The target was a DUF488 family protein from Arthrobacter.

Target sequence: MAGIGGVTPSQLRLQRIYAEPDGGFRVLVDRLWPRGMSKARAELDEWFKDAAPSTELREWFGHRPERWEGFTRRYLQELENNDAVVDFAAQCAGRPETVLLFGARNEQENEAVVLRDYLLGRNLT

Starting nanobody, numbered sequentially along the chain: QVQLQESGGGLVQPGGSLRLSCAASGRFLRIKLASWFRQAPGKEREFVAVASWNGSSTFYADSVQGRFTVSRDDAKNTVYLQMNSLKPEDTAVYYCAILVAPESGRPRLYWGQGTQVTVSA

In silico complex, binder last:
């Protein structure tokens, strides 16, 4: 079925912000502005940082693969208590496609992956 | 378990109005988000409108913008869709979908059974 707010898989896509823009409603989901990225190059429609991981959690994770499982668990807990992500889900449900942009080099183990899966109702336990 | 019951549909002339209701059953429900979808015969279900927990964030499909309004009555666990200036193309079964937060864990999305709206010339 659909995720929170009725969001479907076709409505969400992930992309590194450094890749060439290729459509969709473009939303940066990192708390910090990516190094070396200009506003003109990014072509953002929105910078949504209110649901990004806490600074403490981001720094603890430090992109260390051995901490990925712990990061996922802790970030999901932060999302469960974050009303801004509910508002964001409502907006995503109303658009044909939202592109969640992130800066991390590891495209498989980053905060945007967790956020997308949360919005889609995945990782329910 | 949460169950949703839509009501308020019916037959109406073009230009008329209807107010749909979506009542959630269950004790101590914490509704976070409410959505309306519709499905016409032979077509895919399509998004109509959505409102966040406190109504501060609302979004409408282009085809209904300015004519439809979502509202809530938290005391009754009921969500409304006010439909004005109705057109024949609004004819469909309307479904509500409500995101409900458990005491702990992830919010879950629940769907109603639907209510028929018919706008006939």
């Amino acid at each position: 079925m659909a995720g929170i707010g009725g969001v479907t898989p076709s409505q969400l896509r992930l992309q590194r912000i450094y890749a060439e823009p290729d459509g969709g409603f473009r939303v940066l989901v990192d708390r910090l502005w990516p190094r070396g990225m200009s506003k003109a190059r990014a072509e953002l429609d929105e910078w949504f940082k209110d649901a990004a991981p806490s600074t403490e959690l981001r720094e603890w994770f430090g992109h260390r693969p051995e901490r990925w499982e712990g990061f996922t668990r802790r970030y999901l807990q932060e999302l469960e208590n974050n009303d801004a992500v509910v508002d964001f889900a409502a907006q995503c449900a109303g658009r044909p496609e939202t592109v969640l942009l992130f800066g991390a080099r590891n495209e498989q183990e980053n905060e945007a992956v967790v956020l997308r899966d949360y919005l889609l109702g995945r990782n329910l336990t | 378990q949460v169950q949703l019951q839509e009501s308020g549909g019916g037959l109406v002339q073009p230009g008329g109005s209807l107010r749909l209701s979506c009542a959630a059953s269950g004790r101590f429900l914490r509704i976070k988000l409410a959505s309306w979808f519709r499905q016409a015969p032979g077509k895919e279900r399509e998004f109509v409108a959505v409102a966040s927990w406190n109504g501060s964030s609302t979004f409408y499909a282009d085809s209904v913008q300015g004519r439809f309004t979502v509202s809530r009555d938290d005391a009754k666990n009921t969500v409304y869709l006010q439909m004005n200036s109705l057109k024949p193309e609004d004819t469909a079964v309307y479904y509500c979908a409500i995101l409900v937060a458990p005491e702990s864990g992830r919010p879950r999305l629940y769907w109603g059974q639907g209510t028929q709206v018919t706008v006939s010339a």

All structures and binding outcomes reported here were computed, not measured.

The first variant carried N54S/F59I in the nanobody's CDR2. N54 had made no steady contact, while F59 had rested on target G94. Predicted affinity increased greatly, and the variant became the current lead. S54 lay against target D83 and hydrogen bonded to its backbone, and I59 met target Q91. Nanobody S57 also gained a hydrogen bond to target D87. A closer fit of CDR2 along the target helix may explain the gain, but neither replacement could be credited alone.

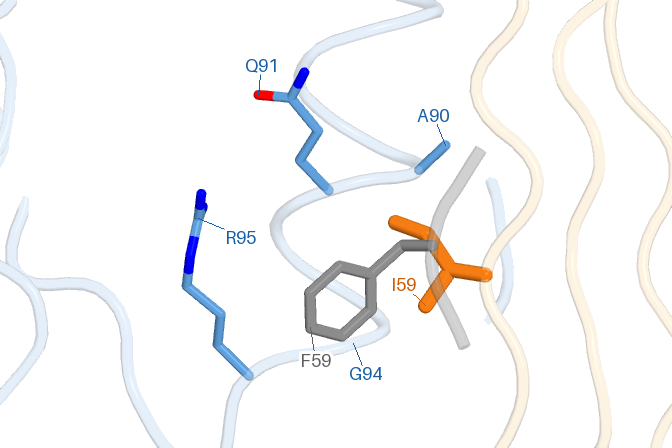
F59I near target A90, Q91 and G94, with the old side chain in gray, the new one in orange and target residues in blue. The close-ups each come from a single predicted structure, whose polar contacts are dashed; the text follows the consensus of the predictions, so the two can differ.

S54R/L99Q replaced the serine bonded to target D83 and a CDR3 leucine that contacted target V86. The variant scored far below the current lead, and no reliable binding pose emerged. Arginine may have been too long for the site, or glutamine too polar for the hydrophobic surface at V86.

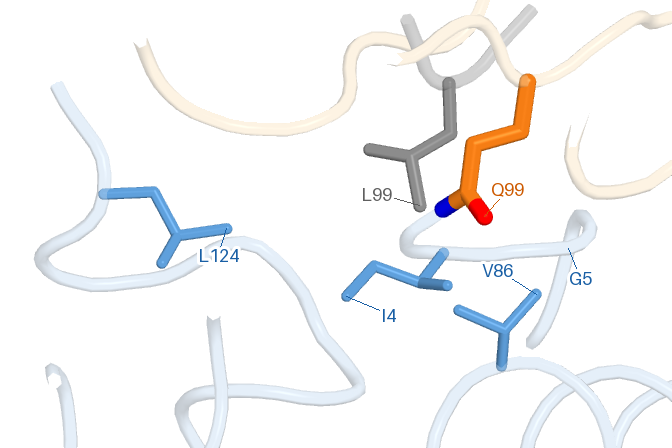
L99Q near target I4, G5, V86 and L124.

S54W/S56G altered the same serine at target D83, along with a CDR2 neighbor that only grazed target D87. The pair was predicted to destabilize the complex. W54 lay across target D83 and A84 without the backbone hydrogen bond, and G56 remained peripheral. Nanobody L33, S35 and L109 lost contacts with the target's N-terminal loop, suggesting that the bulky ring or a more flexible CDR2 had shifted the fit.

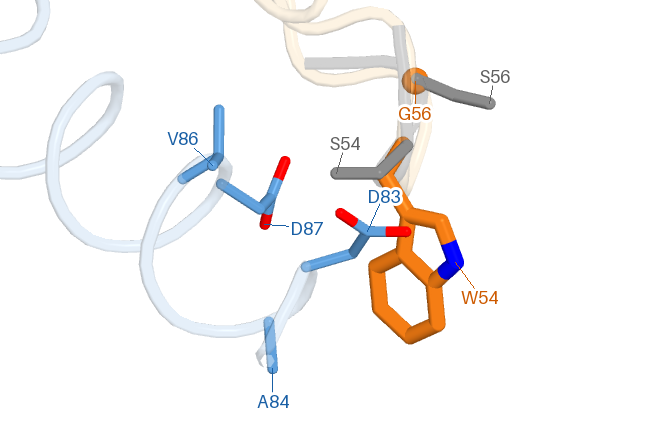
S54W/S56G near target D83, A84, V86 and D87.

In CDR3, R106S/P107V removed an arginine that formed a salt bridge with target E80 and a hydrogen bond to the backbone of target N123, plus a proline that also touched E80. Predicted affinity was essentially unchanged, and the current lead was kept. S106 hydrogen bonded to E80, while V107 made only glancing contacts. The salt bridge appeared dispensable, perhaps because a neutral hydrogen bond could stand in for it.

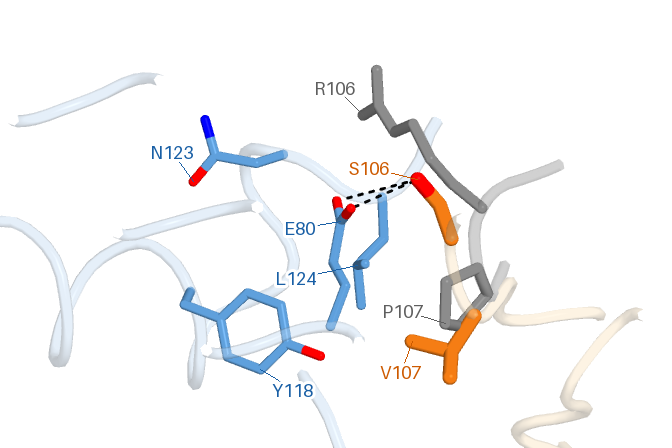
R106S/P107V near target E80, Y118, N123 and L124.

L33E/I59F changed a CDR1 leucine nestled against target I4, G5, V86 and A90, and the isoleucine at target Q91. Predicted affinity decreased sharply, and the nanobody could not be placed with confidence. Because the starting design had accommodated F59, glutamate was the likelier cause: it would put a negative charge on a nonpolar patch close to the acidic target D87.

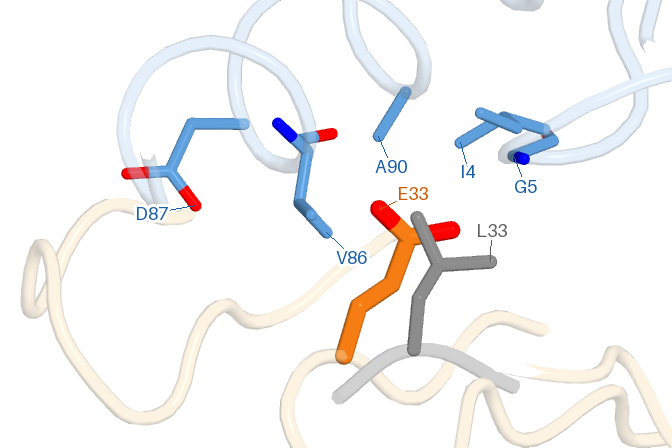
L33E near target I4, G5, V86, D87 and A90.

K32W replaced the CDR1 lysine that formed a salt bridge with target D83. This variant was predicted to bind far more weakly and had no dependable pose. Tryptophan could not supply the complementary charge, and its large, rigid ring may also have crowded the helix.

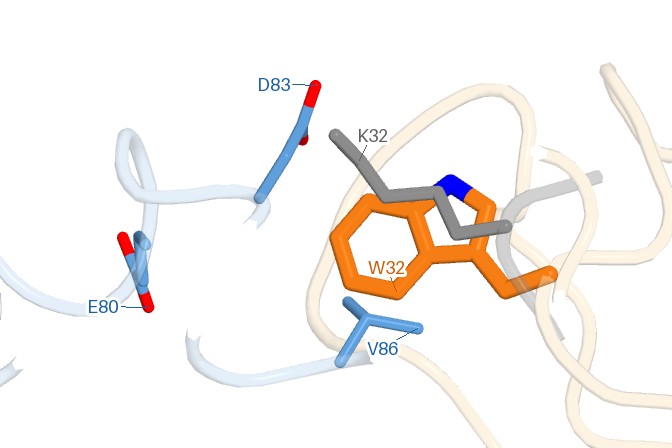
K32W near target E80, D83 and V86.

S35N/I59T involved a CDR1 serine touching target G5 and the isoleucine against target Q91. It scored far below the current lead. N35 still touched G5, but T59 contacted target G94 in place of Q91, and nanobody L109 lost target G3. Threonine offered less nonpolar surface, and asparagine may have fitted poorly against the glycine-rich loop, although the modest contact changes did not fully explain so large a decrease.

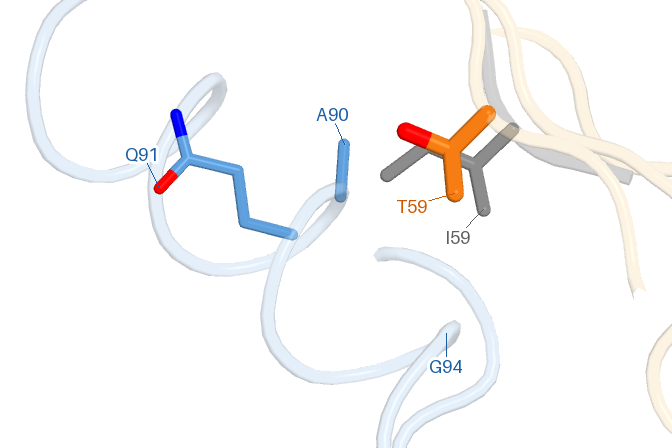
I59T near target A90, Q91 and G94.

V50A shortened a CDR2 side chain that had contacted target G5 and A90. The replacement was predicted to stabilize the complex and was carried forward into the current lead. A50 only brushed A90, and nanobody L33 and S35 lost contacts with the N-terminal loop. However, nanobody I59 gained target A90, L99 gained target I4, and R106 gained target Y118. Removing bulk probably let the surrounding residues settle more favorably.

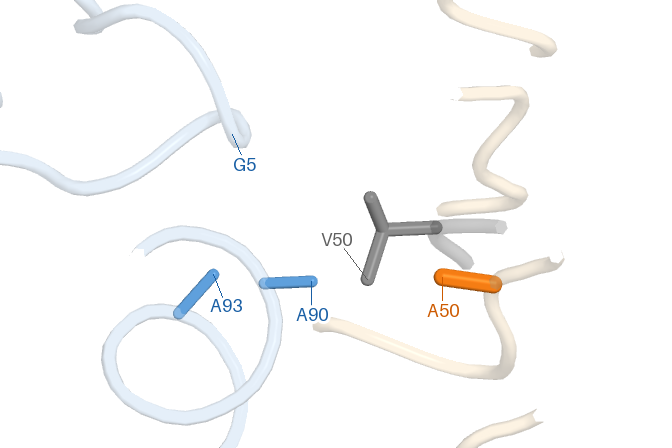
V50A near target G5, A90 and A93.

L33Y/S54Y placed tyrosines where leucine had contacted target V86 and A90 and serine had touched target D83. Predicted affinity decreased steeply, with no well-defined complex. Either ring could have obstructed the approach to the helix, consistent with the earlier variant containing W54.

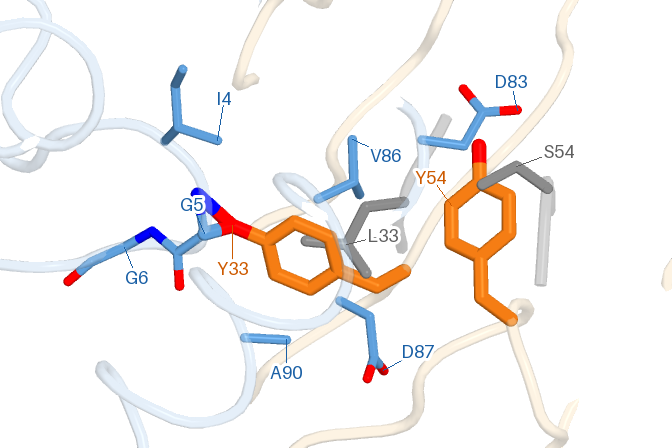
L33Y/S54Y near target I4, G5, D83, V86, D87 and A90.

I59F/R106S replaced the isoleucine on target A90 and Q91 and the arginine that now contacted target Y118 and the backbone of target R122. The variant was predicted to bind more tightly and became the current lead. F59 spanned target D87, A90 and Q91. S106 hydrogen bonded to target E80 and T125, including a backbone-to-backbone bond with T125, and lay against target L124. The ring probably covered the helix more fully while serine let CDR3 approach the target's C terminus. Their separate contributions were unresolved, as the earlier variant containing S106 had shown no gain.

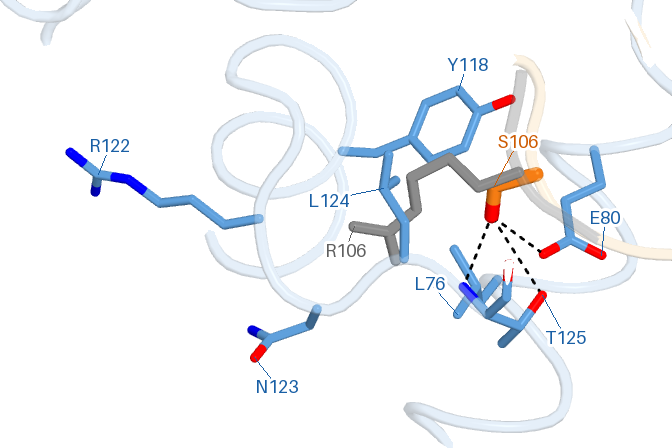
R106S near target E80, Y118, L124 and T125.

S54N restored the original asparagine in place of the serine touching target D83. It scored about level with the current lead, which was retained. N54 kept the D83 contact and added a hydrogen bond to target D87. Either small polar residue evidently suited this background, and the extra bond brought no clear benefit.

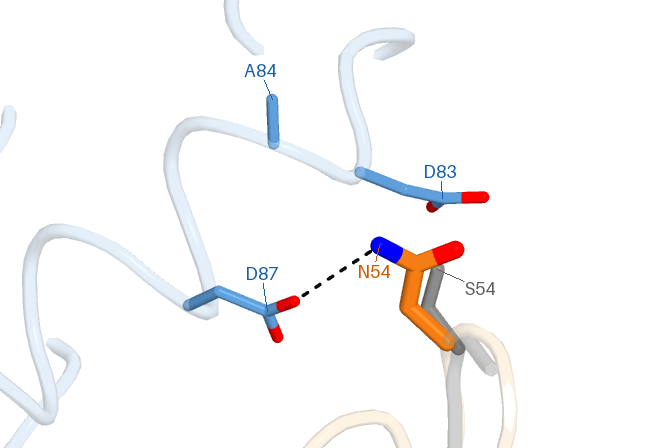
S54N near target D83, A84 and D87.

L33E/S106R changed the leucine on target V86 and A90 and the serine bonded to target E80 and T125. The pair was predicted to destabilize the complex severely, leaving the binding pose uncertain. Earlier leads had tolerated R106, so a charge on the hydrophobic patch at position 33 was again the more plausible cause.

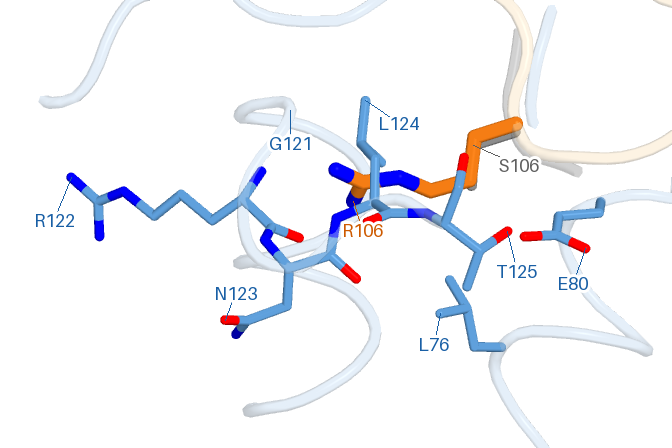
S106R near target E80, L124 and T125, with the variant superimposed on the earlier design's pose.

L99F enlarged the CDR3 leucine that contacted target I4 and V86. Predicted affinity decreased substantially. F99 kept those contacts and reached target L124, and nanobody L33, S35 and S54 also gained interactions. However, nanobody S106 lost its packing and a backbone hydrogen bond with target E80, and framework F37 lost target A93. The ring may have wedged the partners out of alignment, at a cost that the added contacts did not repay.

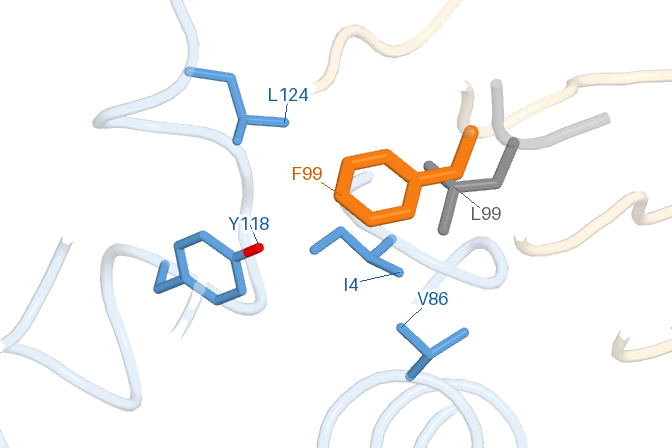
L99F near target I4, V86, Y118 and L124.

L33I exchanged the leucine on target V86 and A90 for its isomer. The variant scored far below the current lead and yielded no trustworthy pose. Since size and hydrophobicity were preserved, shape was the likely problem: isoleucine branches closer to the backbone and may have disturbed CDR1 or fitted the helix poorly.

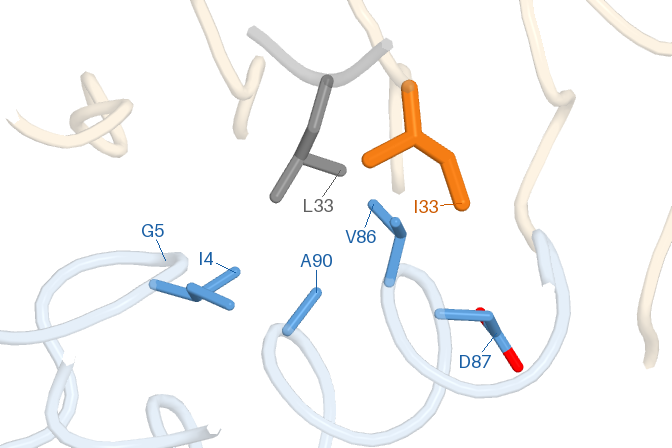
L33I near target I4, G5, V86, D87 and A90.

F59N/S106W replaced the ring covering target D87, A90 and Q91 and the serine bonded to target E80 and T125. It was predicted to bind much more weakly. N59 scarcely reached Q91, and W106 touched target L124 without any of the serine's hydrogen bonds. Nanobody F37 and L109 also lost target A93 and I4, respectively. Weaker helix packing and the lost CDR3 bonds could both have contributed.

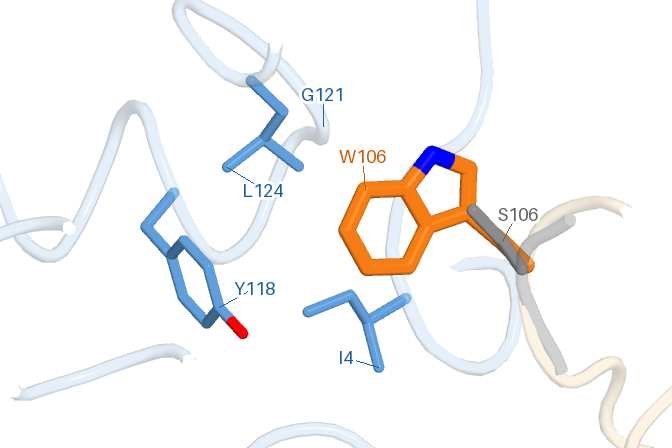
S106W near target I4, Y118, G121 and L124, with the previous binder superimposed on the new pose.

L33M/S52F altered the leucine on target V86 and A90 and a CDR2 serine hydrogen bonded to target D87. Predicted affinity decreased markedly, and no convincing arrangement of the complex was found. Phenylalanine could not make that bond and probably lacked room, while methionine may not have reproduced leucine's fit.

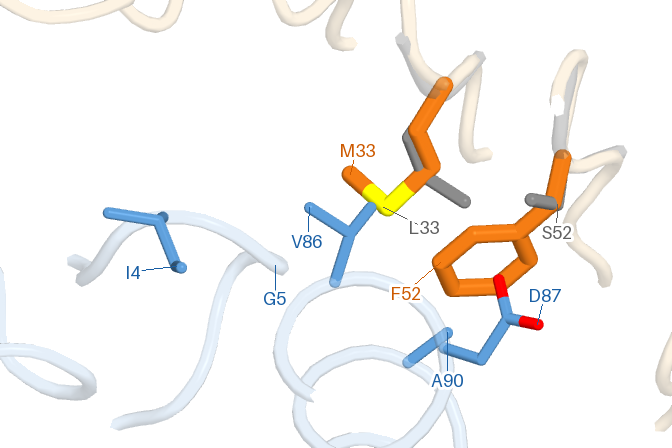
L33M/S52F near target I4, G5, V86, D87 and A90, with the variant superimposed on the earlier design's pose.

F59D/L109F changed the phenylalanine on target D87, A90 and Q91 and a CDR3 leucine against target I4. The variant scored far below the current lead, without a reliable pose. Aspartate would have removed the ring's packing and brought a like charge near D87, and F109 may have crowded the target's N-terminal loop.

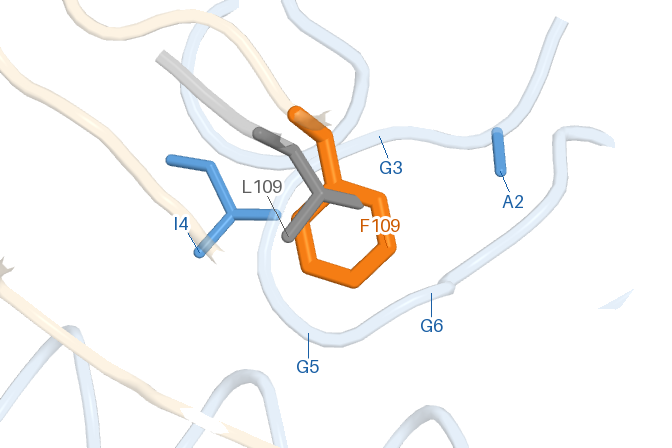
L109F near target A2, G3, I4, G5 and G6.

The best design overall was the lead obtained with I59F/R106S. Position 59 had returned to its original residue, so the net changes were V50A/N54S/R106S. It scored far above the starting nanobody, and its interface was predicted with confidence.

Final sequence: QVQLQESGGGLVQPGGSLRLSCAASGRFLRIKLASWFRQAPGKEREFVAAASWSGSSTFYADSVQGRFTVSRDDAKNTVYLQMNSLKPEDTAVYYCAILVAPESGSPRLYWGQGTQVTVSA

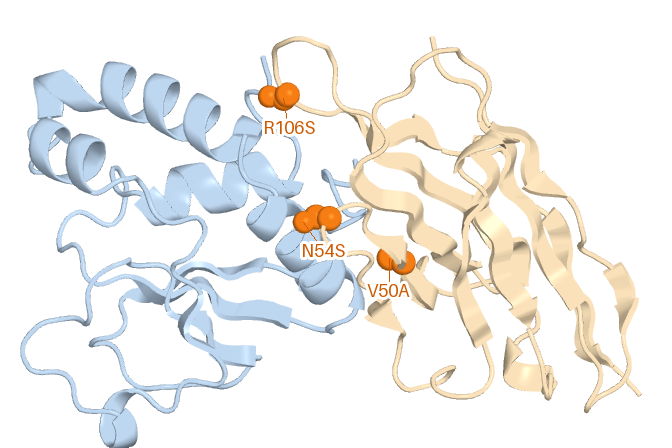
The final complex, with the target in pale blue, the nanobody in pale orange and side chains differing from the start as orange spheres.

The predictions favored a binder that matched both the acidic and the nonpolar parts of the target helix running through E80 to G94. On the acidic side, nanobody K32 supplied a positive charge for target D83, S52 offered a small hydrogen-bonding group to target D87, and position 54 accepted serine or asparagine. On the nonpolar side, leucine at nanobody position 33 fitted target V86 and A90, and leucine at 99 bridged target I4 and V86. Position 59 favored a sizable hydrophobic side chain, phenylalanine or isoleucine, over target A90 and Q91, while alanine was preferred to valine at position 50.

Around this core, framework F37 and F47 covered target A93 and its surroundings, and nanobody L109 and W111 met the target's N-terminal loop. Nanobody S106 linked target E80 to the C terminus through hydrogen bonds, although arginine was also workable there, and P107 rested on target Y118.

The predictions argued against losing the lysine at nanobody position 32, enlarging L99 to phenylalanine, or replacing L33, even with isoleucine. With less certainty, because the replacements came in pairs, they also disfavored bulky residues at 52 and 54, polar or acidic residues at 59, glutamine at 99, asparagine at 35, and aromatic rings at 106 and 109. Overall, predicted affinity tracked the shape and chemistry of the fit better than the addition of contacts.